The binder, a nanobody, covers a mostly greasy patch on the target, a rhodanese domain-containing protein from Hyphomonadaceae. Nonpolar side chains from an N-terminal helix and a later helix form its center, exposed backbone adds polar points, and a few charged residues mark the rim. All structures and all binding outcomes described here were computed from models; none was measured, and whether any of these designs truly binds is unknown.

Target sequence: MGLFDKLFGGSSRPAIPQIDPADANDRVRKKQLILVDVRTESEWESGIPKGAHTVTLGDPRMVDTIYGFMKEDASAPVAVICRSGMRSGRAAKLLAGAGFTDVSNVRGGMMAWTAANLPVKQYRK

Starting binder sequence: EVQLVESGGGLVQPGGSLRLSCAASDYTISPLNTGWYRQAPGKGREFVAAILITLKTNYADSVKGRFTISRDNSKNTVYLQMNSLRAEDTAVYYCAALLLTVDTSEYWGQGTQVTVSS

Folding the sequences together gives this model.
Amino acid sequence: MGLFDKLFGGSSRPAIPQIDPADANDRVRKKQLILVDVRTESEWESGIPKGAHTVTLGDPRMVDTIYGFMKEDASAPVAVICRSGMRSGRAAKLLAGAGFTDVSNVRGGMMAWTAANLPVKQYRK
Amino acid sequence: EVQLVESGGGLVQPGGSLRLSCAASDYTISPLNTGWYRQAPGKGREFVAAILITLKTNYADSVKGRFTISRDNSKNTVYLQMNSLRAEDTAVYYCAALLLTVDTSEYWGQGTQVTVSS
Repeated sequence: MGLFDKLFGGSSRPAIPQIDPADANDRVRKKQLILVDVRTESEWESGIPKGAHTVTLGDPRMVDTIYGFMKEDASAPVAVICRSGMRSGRAAKLLAGAGFTDVSNVRGGMMAWTAANLPVKQYRK
Repeated sequence: EVQLVESGGGLVQPGGSLRLSCAASDYTISPLNTGWYRQAPGKGREFVAAILITLKTNYADSVKGRFTISRDNSKNTVYLQMNSLRAEDTAVYYCAALLLTVDTSEYWGQGTQVTVSS
């Protein structure tokens, strides 16, 4: 166990639950889930999930920004989405390391979201 | 780059109190998971306390109930209030921080000496 393990949000890194796009969309629509698109701005220009917030994975303020979206409630349900699920899996682990307790990764990312014909909206900078 | 500067160490009698400070410069403290470690002579560094971005705290069993970690974003500083000090608390205390990004970065201060002695 490394010296810095105690500065992460637990003694070991838990597996991040996956959530299916349709379930995520339903919970976002019911205001029961905060959804965050962690892709790049150029990717957002082609559309983001309806109801999603945006902050790129590479932003050094990503975790603090997401905490703000959740109105500083680390226990609120939050899901992250990227293109395929890989970048958002990394984002989810960072959120868990910061002490967020209910973090999910959207299975299959935007690829699965669009394949399921789920709603998207225009990104406005 | 994040720079951490500790202060508040010193010589104190058993049962006394000290407050350590860890001021961040060149970066804001709020997006960092921050903590305190200590190292007694001839021993490895050991965990003391942590405060996460979300303000969740963790403590080593040996200090629970005696030490309190806190963060003041307006002063860009993390504190360790140490009460009921014992001889075994004698050590160099180091502030540590994690910047949680894709390339998570680890930062250490230079340390501040705490000596608990009659």

Residue numbers run sequentially along each chain as shown, not by an antibody scheme. On the target, Leu3, Phe4, Leu7 and Phe8 formed one side of the patch and Leu94, Gly97 and Ala98 the other, with Pro60, Arg61, Asp64 and Tyr67 along the edge. In the starting binder, CDR3 residues Ala96, Leu98 and Leu100 lay over the greasy center. Asn33 in CDR1 and Thr54 in CDR2 hydrogen-bonded to target backbone, and framework residues Tyr37, Phe47 and Trp108 covered the N-terminal helix. This starting design was the first current lead.

## T101D/Y107I

Both mutations fell in CDR3. Binder Thr101 packed against target Pro60, while Tyr107 made only slight contact with target Phe4. The mutant's binding to the target was predicted to be strongly diminished, so the current lead stayed in place. The model gave no trustworthy placement for either new side chain, so no new contacts can be read. A negative charge beside nonpolar Pro60 may have been unwelcome, but the pair does not show which mutation did the harm.

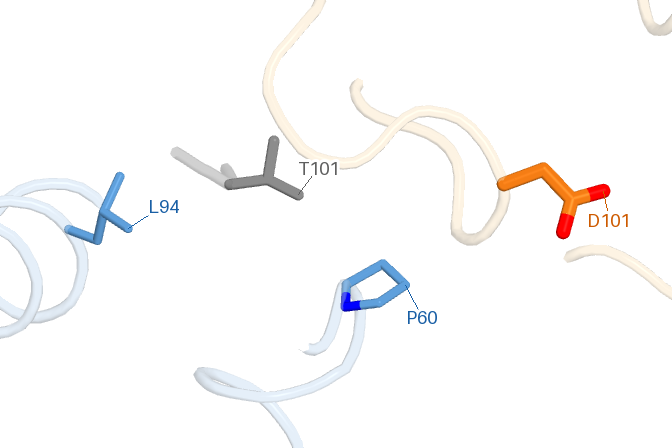
T101D near target residues Pro60 and Leu94, with the mutant laid onto the earlier design's pose; the old side chain is gray, the new one orange and the target blue. The close-ups each come from a single predicted structure, whose polar contacts are dashed; the discussion ignores those that don't recur across predictions.

## T101D

This mutant carried the CDR3 mutation alone, again replacing the threonine that rested on target Pro60. With T101D made, the binder was predicted to grip the target far more loosely than the current lead did, and the lead was kept. Asp101 had no reliable modeled position. Because nothing else changed, the predicted loss belongs to this substitution. The likely reason is charge: threonine is only mildly polar and can sit against proline, whereas aspartate would bring a full negative charge to the same spot.

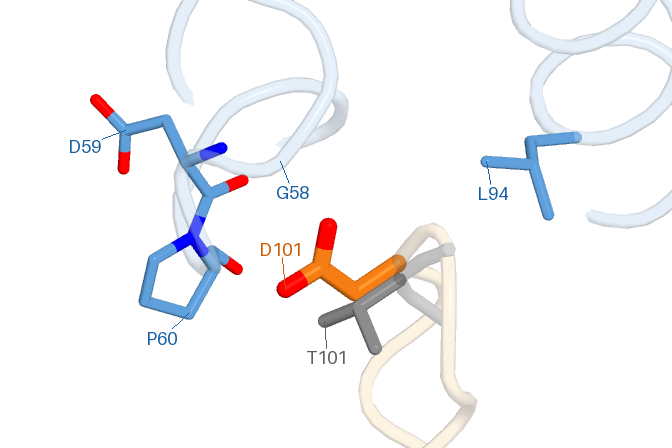
T101D in CDR3, shown with target residues Gly58, Asp59, Pro60 and Leu94.

## L52S

Leu52, in CDR2, packed against target Ala98 near the middle of the patch. The mutation put a small polar side chain there. Binding was evaluated for L52S, which was predicted to hurt it badly; the current lead was unchanged. Ser52 still touched Ala98, hydrogen-bonded to its backbone and reached Phe8. Nearby, Lys56 packed on Gly99 and the Asn58 side chain hydrogen-bonded to the backbone of Leu7, but Leu100 lost its contact with Phe8. The probable lesson is that added polar contacts did not make up for the greasy surface removed from a greasy site.

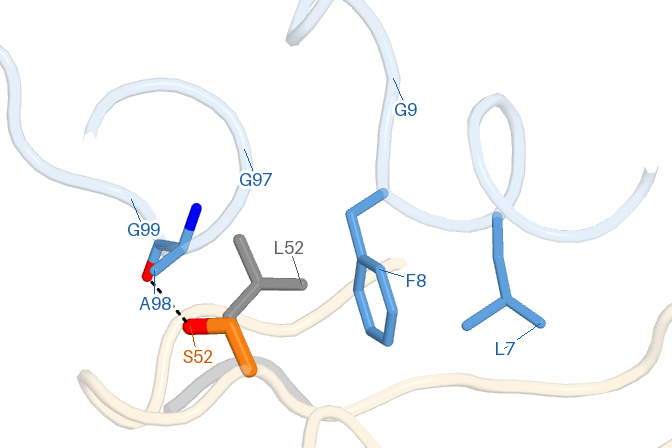
L52S in CDR2, shown with target residues Leu7, Phe8, Gly9, Gly97, Ala98 and Gly99.

## T54M/E106F

Thr54, in CDR2, was tied to the target in two ways: its backbone hydrogen-bonded to Tyr67, and its side chain hydrogen-bonded to the backbone of Ala98. It also packed on Tyr67, Ala74, Gly99 and Phe100. Glu106, in CDR3, packed on Phe4. When T54M/E106F was introduced into the current lead, predicted binding to the target was weakened, and the lead did not change.

Met54 kept its packing on Tyr67, Ala74 and Phe100 but neither hydrogen bond, while Phe106 packed on Met1 and Phe4. Elsewhere, Tyr27 gained a side-chain hydrogen bond to the backbone of Pro60 and Leu52 gained packing on Leu7, but Leu98 lost Phe4. Methionine's side chain cannot replace threonine's hydrogen bond, which may explain part of the loss; the share due to E106F is unknown.

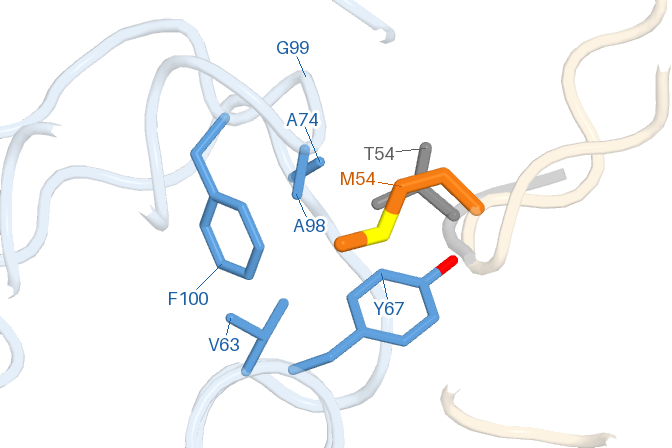
T54M in CDR2, shown with target residues Val63, Tyr67, Ala74, Ala98, Gly99 and Phe100.

## Y27R

Tyr27, in CDR1, lay at the rim, in slight contact with target Pro60 and Arg61. The mutation replaced an aromatic ring with a positive charge. The effect of Y27R on binding, judged against the current lead, was predicted to be neutral, and the lead was retained. Arg27 made no steady contact with the target. Its charge matches that of Arg61, which offers it little reason to settle there, and the original contact was probably too slight for its loss to matter.

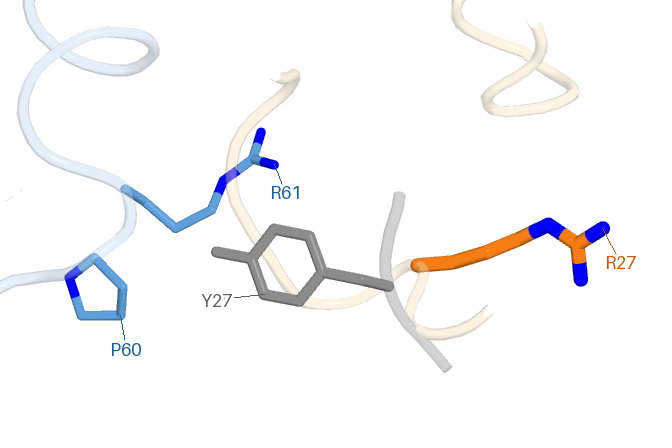
Y27R in CDR1, shown with target residues Pro60 and Arg61.

## T34V/E106D

Thr34, in CDR1, lightly touched target Leu7, and Glu106, in CDR3, packed on Phe4. One mutation exchanged a polar side chain for a nonpolar one of similar size; the other kept the negative charge on a shorter side chain. If T34V/E106D went ahead, the current lead was expected to remain much the better binder of the target, so it was kept. Neither new side chain had a dependable modeled position. Shortening Glu106 could have cost the packing on Phe4, but the two mutations cannot be separated here.

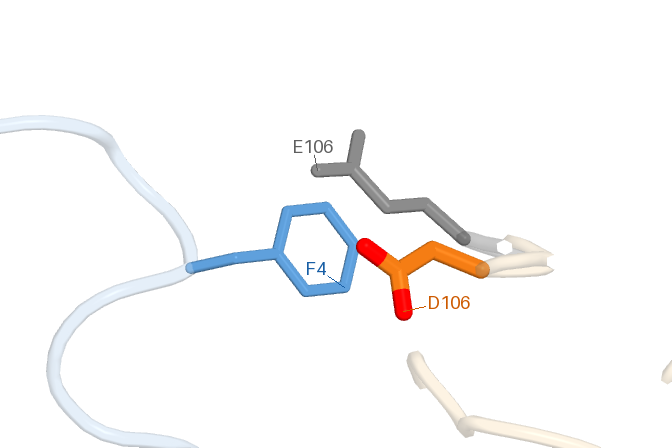
E106D in CDR3 near target Phe4, with the mutant laid onto the earlier design's pose.

## T34V

Here the CDR1 mutation stood alone, at the position in slight contact with target Leu7. For this mutant, binding to the target was predicted to be enhanced, and the T34V design became the current lead. Val34 touched Leu7 as lightly as threonine had. The visible gain was at neighboring Ser30, which now hydrogen-bonded to Arg61 and Asp64. A nonpolar side chain suits the surroundings of Leu7, but the direct contact barely changed and does not explain the improvement. The result does imply that T34V was not harmful by itself, which casts suspicion on E106D, or on the combination, in the previous mutant.

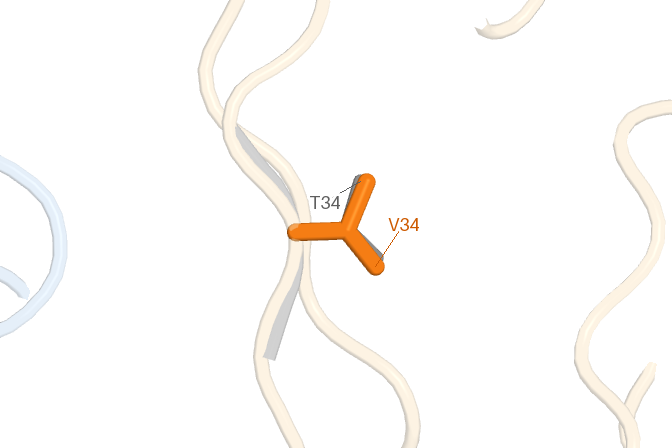
T34V in CDR1, where no target residue lies close enough to be drawn.

## N58Y

Asn58, in CDR2, made slight contact with target Lys6 in the T34V lead. The mutation supplied a larger, aromatic side chain that can still hydrogen-bond. With N58Y made, the binder was predicted to grip the target about as tightly as the current lead did, and the lead stayed. Tyr58 packed on Gly9 and Gly10 and its side chain hydrogen-bonded to the backbone of Gly9, while Ala96 in CDR3 lost its packing on Phe4. The new contacts at the edge may have been offset by that loss nearer the center.

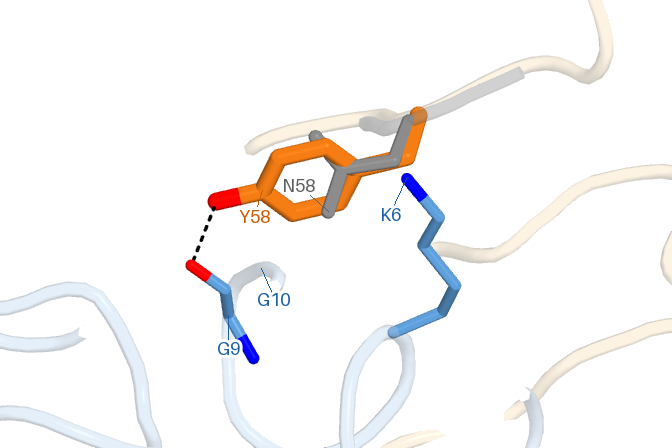
N58Y in CDR2, shown with target residues Lys6, Gly9 and Gly10.

## L100F

Leu100, in CDR3, sat over the greasy center, packed on target Phe8 and Ala98. The mutation kept the site nonpolar but made the side chain larger and aromatic. Binding was evaluated for L100F, which was predicted to hurt it badly, leaving the current lead as it was. Phe100 actually touched more of the target: Phe8, Leu94, Gly97 and Ala98. At the rim, however, Ser30 lost its hydrogen bonds to Arg61 and Asp64, and Pro31 lost its packing on Arg61. The rigid bulk of phenylalanine may have been accommodated only at the expense of those CDR1 contacts.

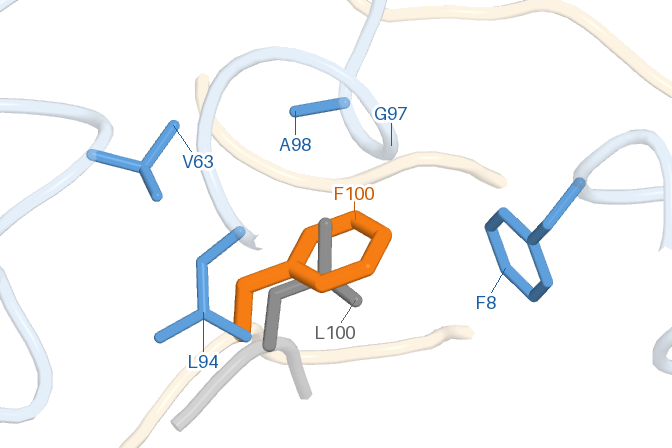
L100F in CDR3, shown with target residues Phe8, Val63, Leu94, Gly97 and Ala98.

## N33L/L99M

Asn33, in CDR1, used its side chain to hydrogen-bond to the backbone of target Leu7 and Gly97, bridging the two sides of the patch. Leu99, in CDR3, touched Pro60 only slightly. When N33L/L99M was introduced into the current lead, binding to the target was predicted to be greatly weakened, and the lead was not replaced. Neither new residue could be placed with confidence. Leucine's side chain cannot hydrogen-bond, so the bridge would be lost, a likely cause although L99M was changed at the same time.

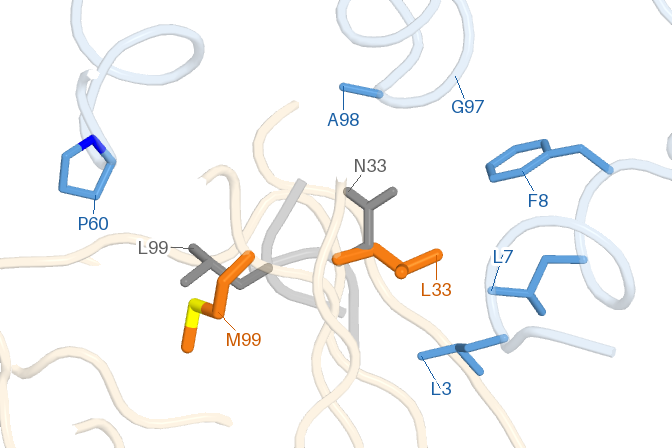
N33L and L99M, shown with target residues Leu3, Leu7, Phe8, Pro60, Gly97 and Ala98.

## N33P

The same asparagine, with its side-chain hydrogen bonds to the backbone of Leu7 and Gly97, was replaced on its own by proline. The effect of N33P on binding, judged against the current lead, was predicted to be a large reduction, and the lead held. Pro33 had no reliable pose. Proline, like leucine, has no side-chain group for hydrogen bonding, so loss of the bridge is again the simplest inference, this time without a second mutation to cloud it.

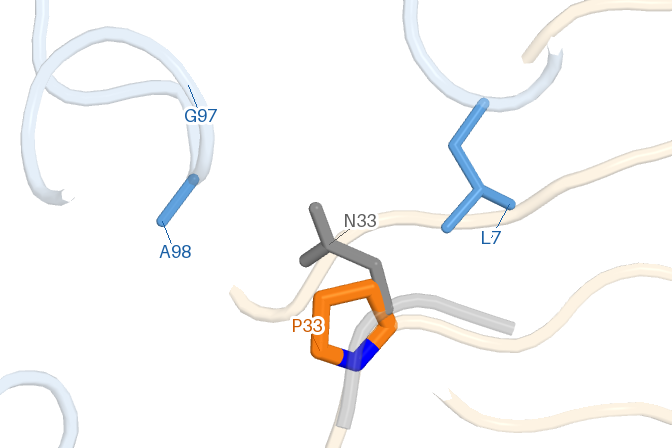
N33P in CDR1, shown with target residues Leu7, Gly97 and Ala98.

## P31I/L100M

Pro31, in CDR1, packed on target Arg61 and Asp64 at the rim, while Leu100, in CDR3, packed on Phe8 and Ala98 at the center. Both mutations kept their sites nonpolar. With P31I/L100M in place, the current lead was predicted to be outperformed as a binder of the target, and this mutant, which still carried T34V, became the new lead.

Ile31 kept the packing on Arg61 and Asp64. Met100 packed on Phe8, Leu94 and Gly97, and the Thr54 backbone hydrogen bond to Tyr67 was present again, although Ser30 lost its bonds to Arg61 and Asp64. Methionine is flexible and unbranched, which may have let it spread over the center without the rigid bulk of phenylalanine. Credit still has to be shared with P31I.

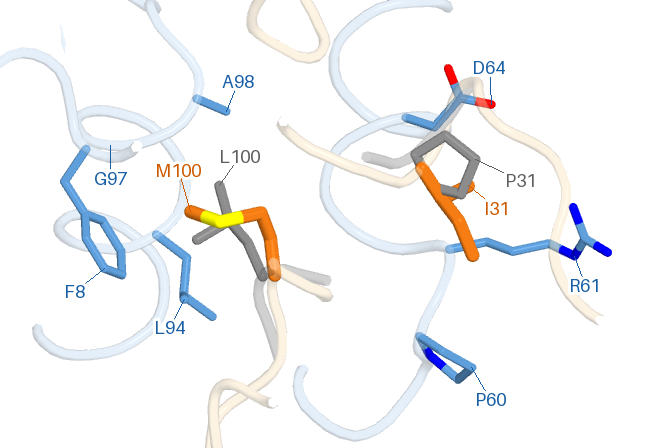
P31I and L100M, shown with target residues Phe8, Pro60, Arg61, Asp64, Leu94, Gly97 and Ala98.

## K56Q/A97V

Lys56, in CDR2, lay near target Arg13, a pairing of like charges. Ala97, in CDR3, lightly touched Phe4. The mutations removed the positive charge at one site and added bulk at the other. For this mutant, binding to the target was predicted to be strongly diminished, and the current lead was kept. No dependable contacts were modeled for Gln56 or Val97. Relieving a like-charge pairing would ordinarily be expected to help, so the contacts leave this result unexplained; the extra size of valine is one possible cause.

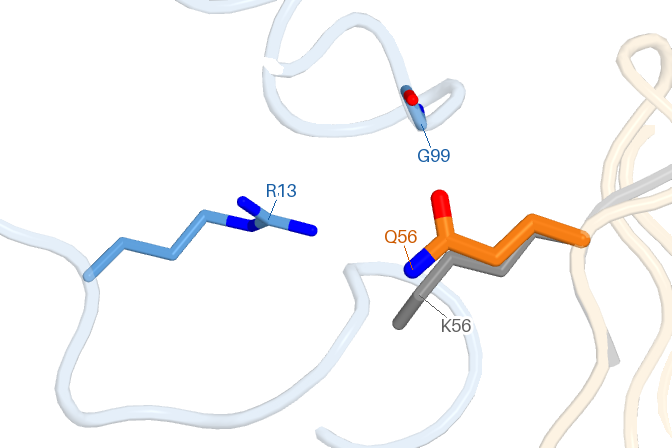
K56Q in CDR2 near target residues Arg13 and Gly99, with the mutant laid onto the earlier design's pose.

## N58G/T101L

Asn58, in CDR2, lightly touched target Lys6 and Gly9, and Thr101, in CDR3, packed on Pro60. The first mutation removed a side chain, and the second replaced threonine with a larger, fully nonpolar one. With N58G/T101L made, the binder was predicted to grip the target far more loosely than the current lead did, so nothing was carried forward. Neither site had a trustworthy pose. Leucine's extra size may not fit where threonine did, but N58G could also have contributed.

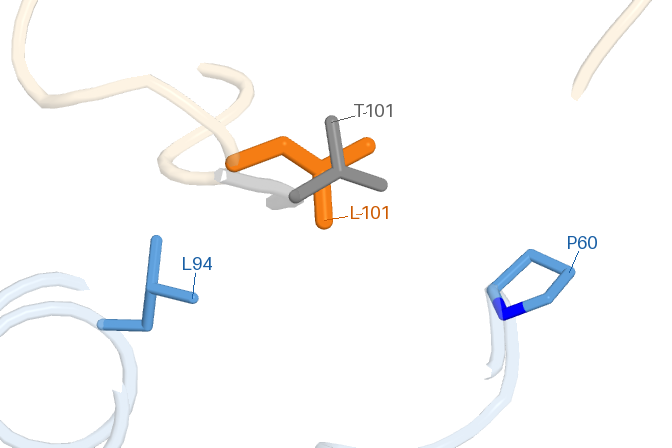
T101L in CDR3, shown with target residues Pro60 and Leu94.

## I31T/T104R

Ile31, in CDR1, packed on target Arg61 and Asp64, and Thr104, in CDR3, packed on Phe8. Binding was evaluated for I31T/T104R, which was predicted neither to help nor to hurt it, and the current lead stayed. Thr31 kept the packing on both rim residues. Arg104 gave up Phe8 for a slight touch on Leu94, and Leu52 lost its packing on Leu7. The rim, with its charged residues, probably accepts a polar threonine as readily as a nonpolar isoleucine.

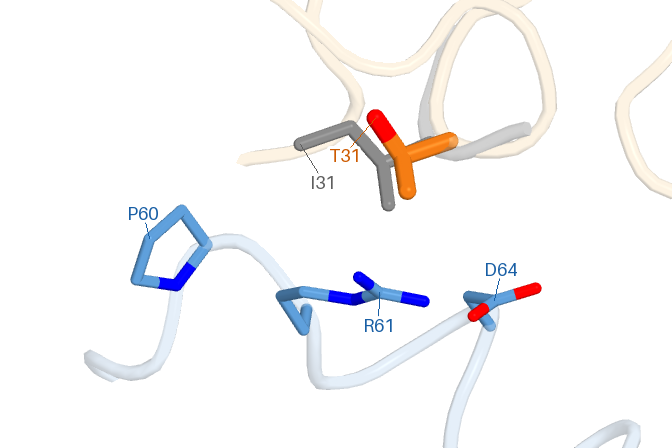
I31T in CDR1, shown with target residues Pro60, Arg61 and Asp64.

## T28S/N33D

Thr28, in CDR1, made slight contact with target Arg61. Asn33 held its side-chain hydrogen bonds to the backbone of Leu7 and Gly97. When T28S/N33D was introduced into the current lead, binding to the target was predicted to be greatly weakened, and the lead was retained. Neither replacement was placed reliably. Aspartate is close to asparagine in size but negatively charged, so the site may need asparagine's neutral polar group in particular, with the caveat that T28S came along.

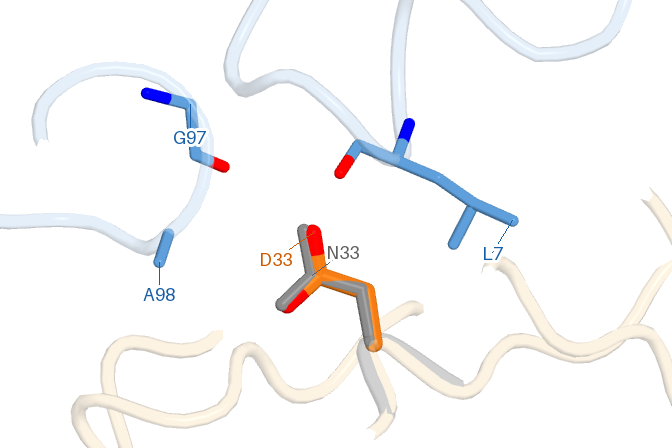
N33D in CDR1 near target residues Leu7, Gly97 and Ala98, with the mutant laid onto the earlier design's pose.

## I31S/M100L

Ile31 packed on target Arg61 and Asp64, and Met100 packed on Phe8, Leu94 and Gly97. The mutations put a small polar residue at the rim and returned leucine to the center. The effect of I31S/M100L on binding, judged against the current lead, was predicted to be neutral, so the lead did not change. Ser31 touched Arg61 and Asp64 only slightly, while Leu100 packed on Phe8, Leu94 and Ala98. Leucine and methionine are both flexible and nonpolar, which may be why the center was covered either way.

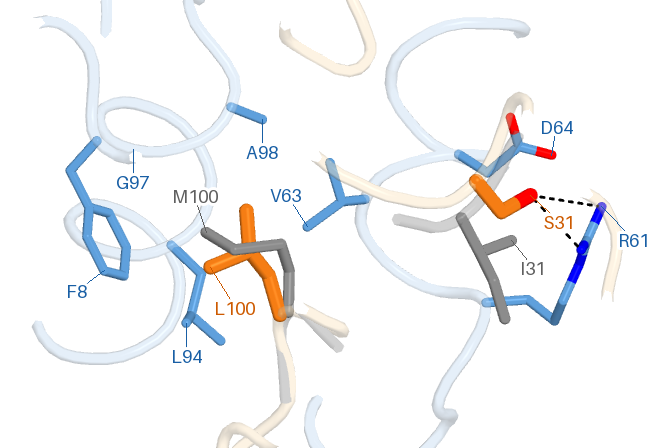
I31S and M100L, shown with target residues Phe8, Arg61, Val63, Asp64, Leu94, Gly97 and Ala98.

## L32F/L55R

Leu32, in CDR1, and Leu55, in CDR2, had no steady contact with the target. One mutation introduced an aromatic ring, the other a positive charge. With L32F/L55R in place, the current lead was predicted to be outperformed as a binder of the target, and this mutant took over as lead. Phe32 still made no steady contact, and Arg55 only brushed Tyr67. Ser30 regained its hydrogen bond to Asp64, while Ile31 lost its packing there. These small shifts do not clearly explain the gain, and neither mutation can be credited alone.

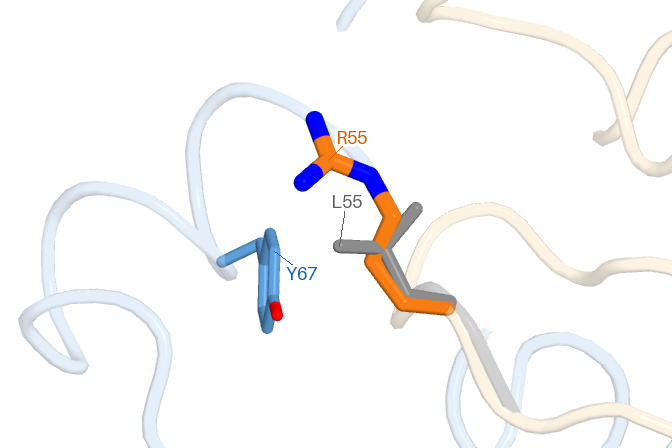
L55R in CDR2, shown with target residue Tyr67.

## The overall best design

The L32F/L55R mutant was the best design overall. It also carried T34V, P31I and L100M, and was predicted to bind far better than the starting design.

Final binder sequence: EVQLVESGGGLVQPGGSLRLSCAASDYTISIFNVGWYRQAPGKGREFVAAILITRKTNYADSVKGRFTISRDNSKNTVYLQMNSLRAEDTAVYYCAALLMTVDTSEYWGQGTQVTVSS

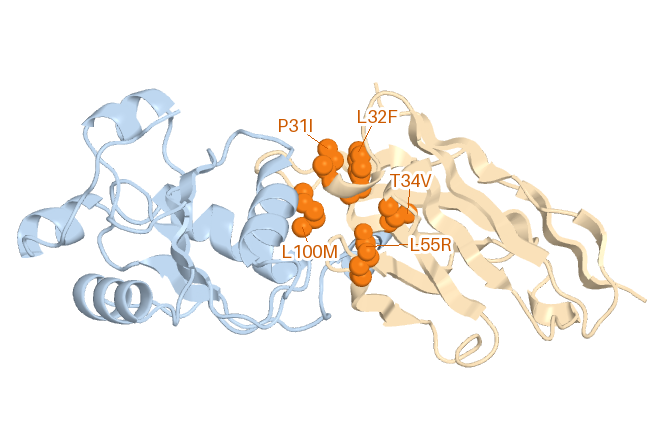
The whole final complex, with the target pale blue, the binder pale orange and the side chains that differ from the start shown as orange spheres.

## What this target wants from a binder

The predictions favored a greasy center pinned by a few exact hydrogen bonds. Asn33 looked least replaceable: proline alone was predicted to be very damaging, and leucine and aspartate failed in paired mutants. A neutral side chain able to hydrogen-bond to the backbone of target Leu7 and Gly97 was favored there. Thr54 appeared to serve a similar role at Ala98 and Tyr67, though its only test was paired.

Position 52 favored a nonpolar side chain against Ala98, and serine was a poor substitute. Position 100 favored flexible, nonpolar leucine or methionine over Phe8 and Leu94, not phenylalanine. At position 101, threonine was favored beside Pro60; aspartate was clearly disfavored, and leucine failed only alongside N58G. Valine was favored at position 34, for reasons the contacts leave open.

The rim was more forgiving. Position 31 carried isoleucine in the best design, yet threonine and serine appeared in mutants predicted to be equally good, and Y27R and N58Y were neutral. Caution remains sensible for E106D and for K56Q with A97V, whose paired mutants were predicted to do badly without showing which mutation was at fault. Tyr37, Phe47, Ile53, Leu98 and Trp108 also covered the target but were never varied, so their importance is inferred from contacts alone.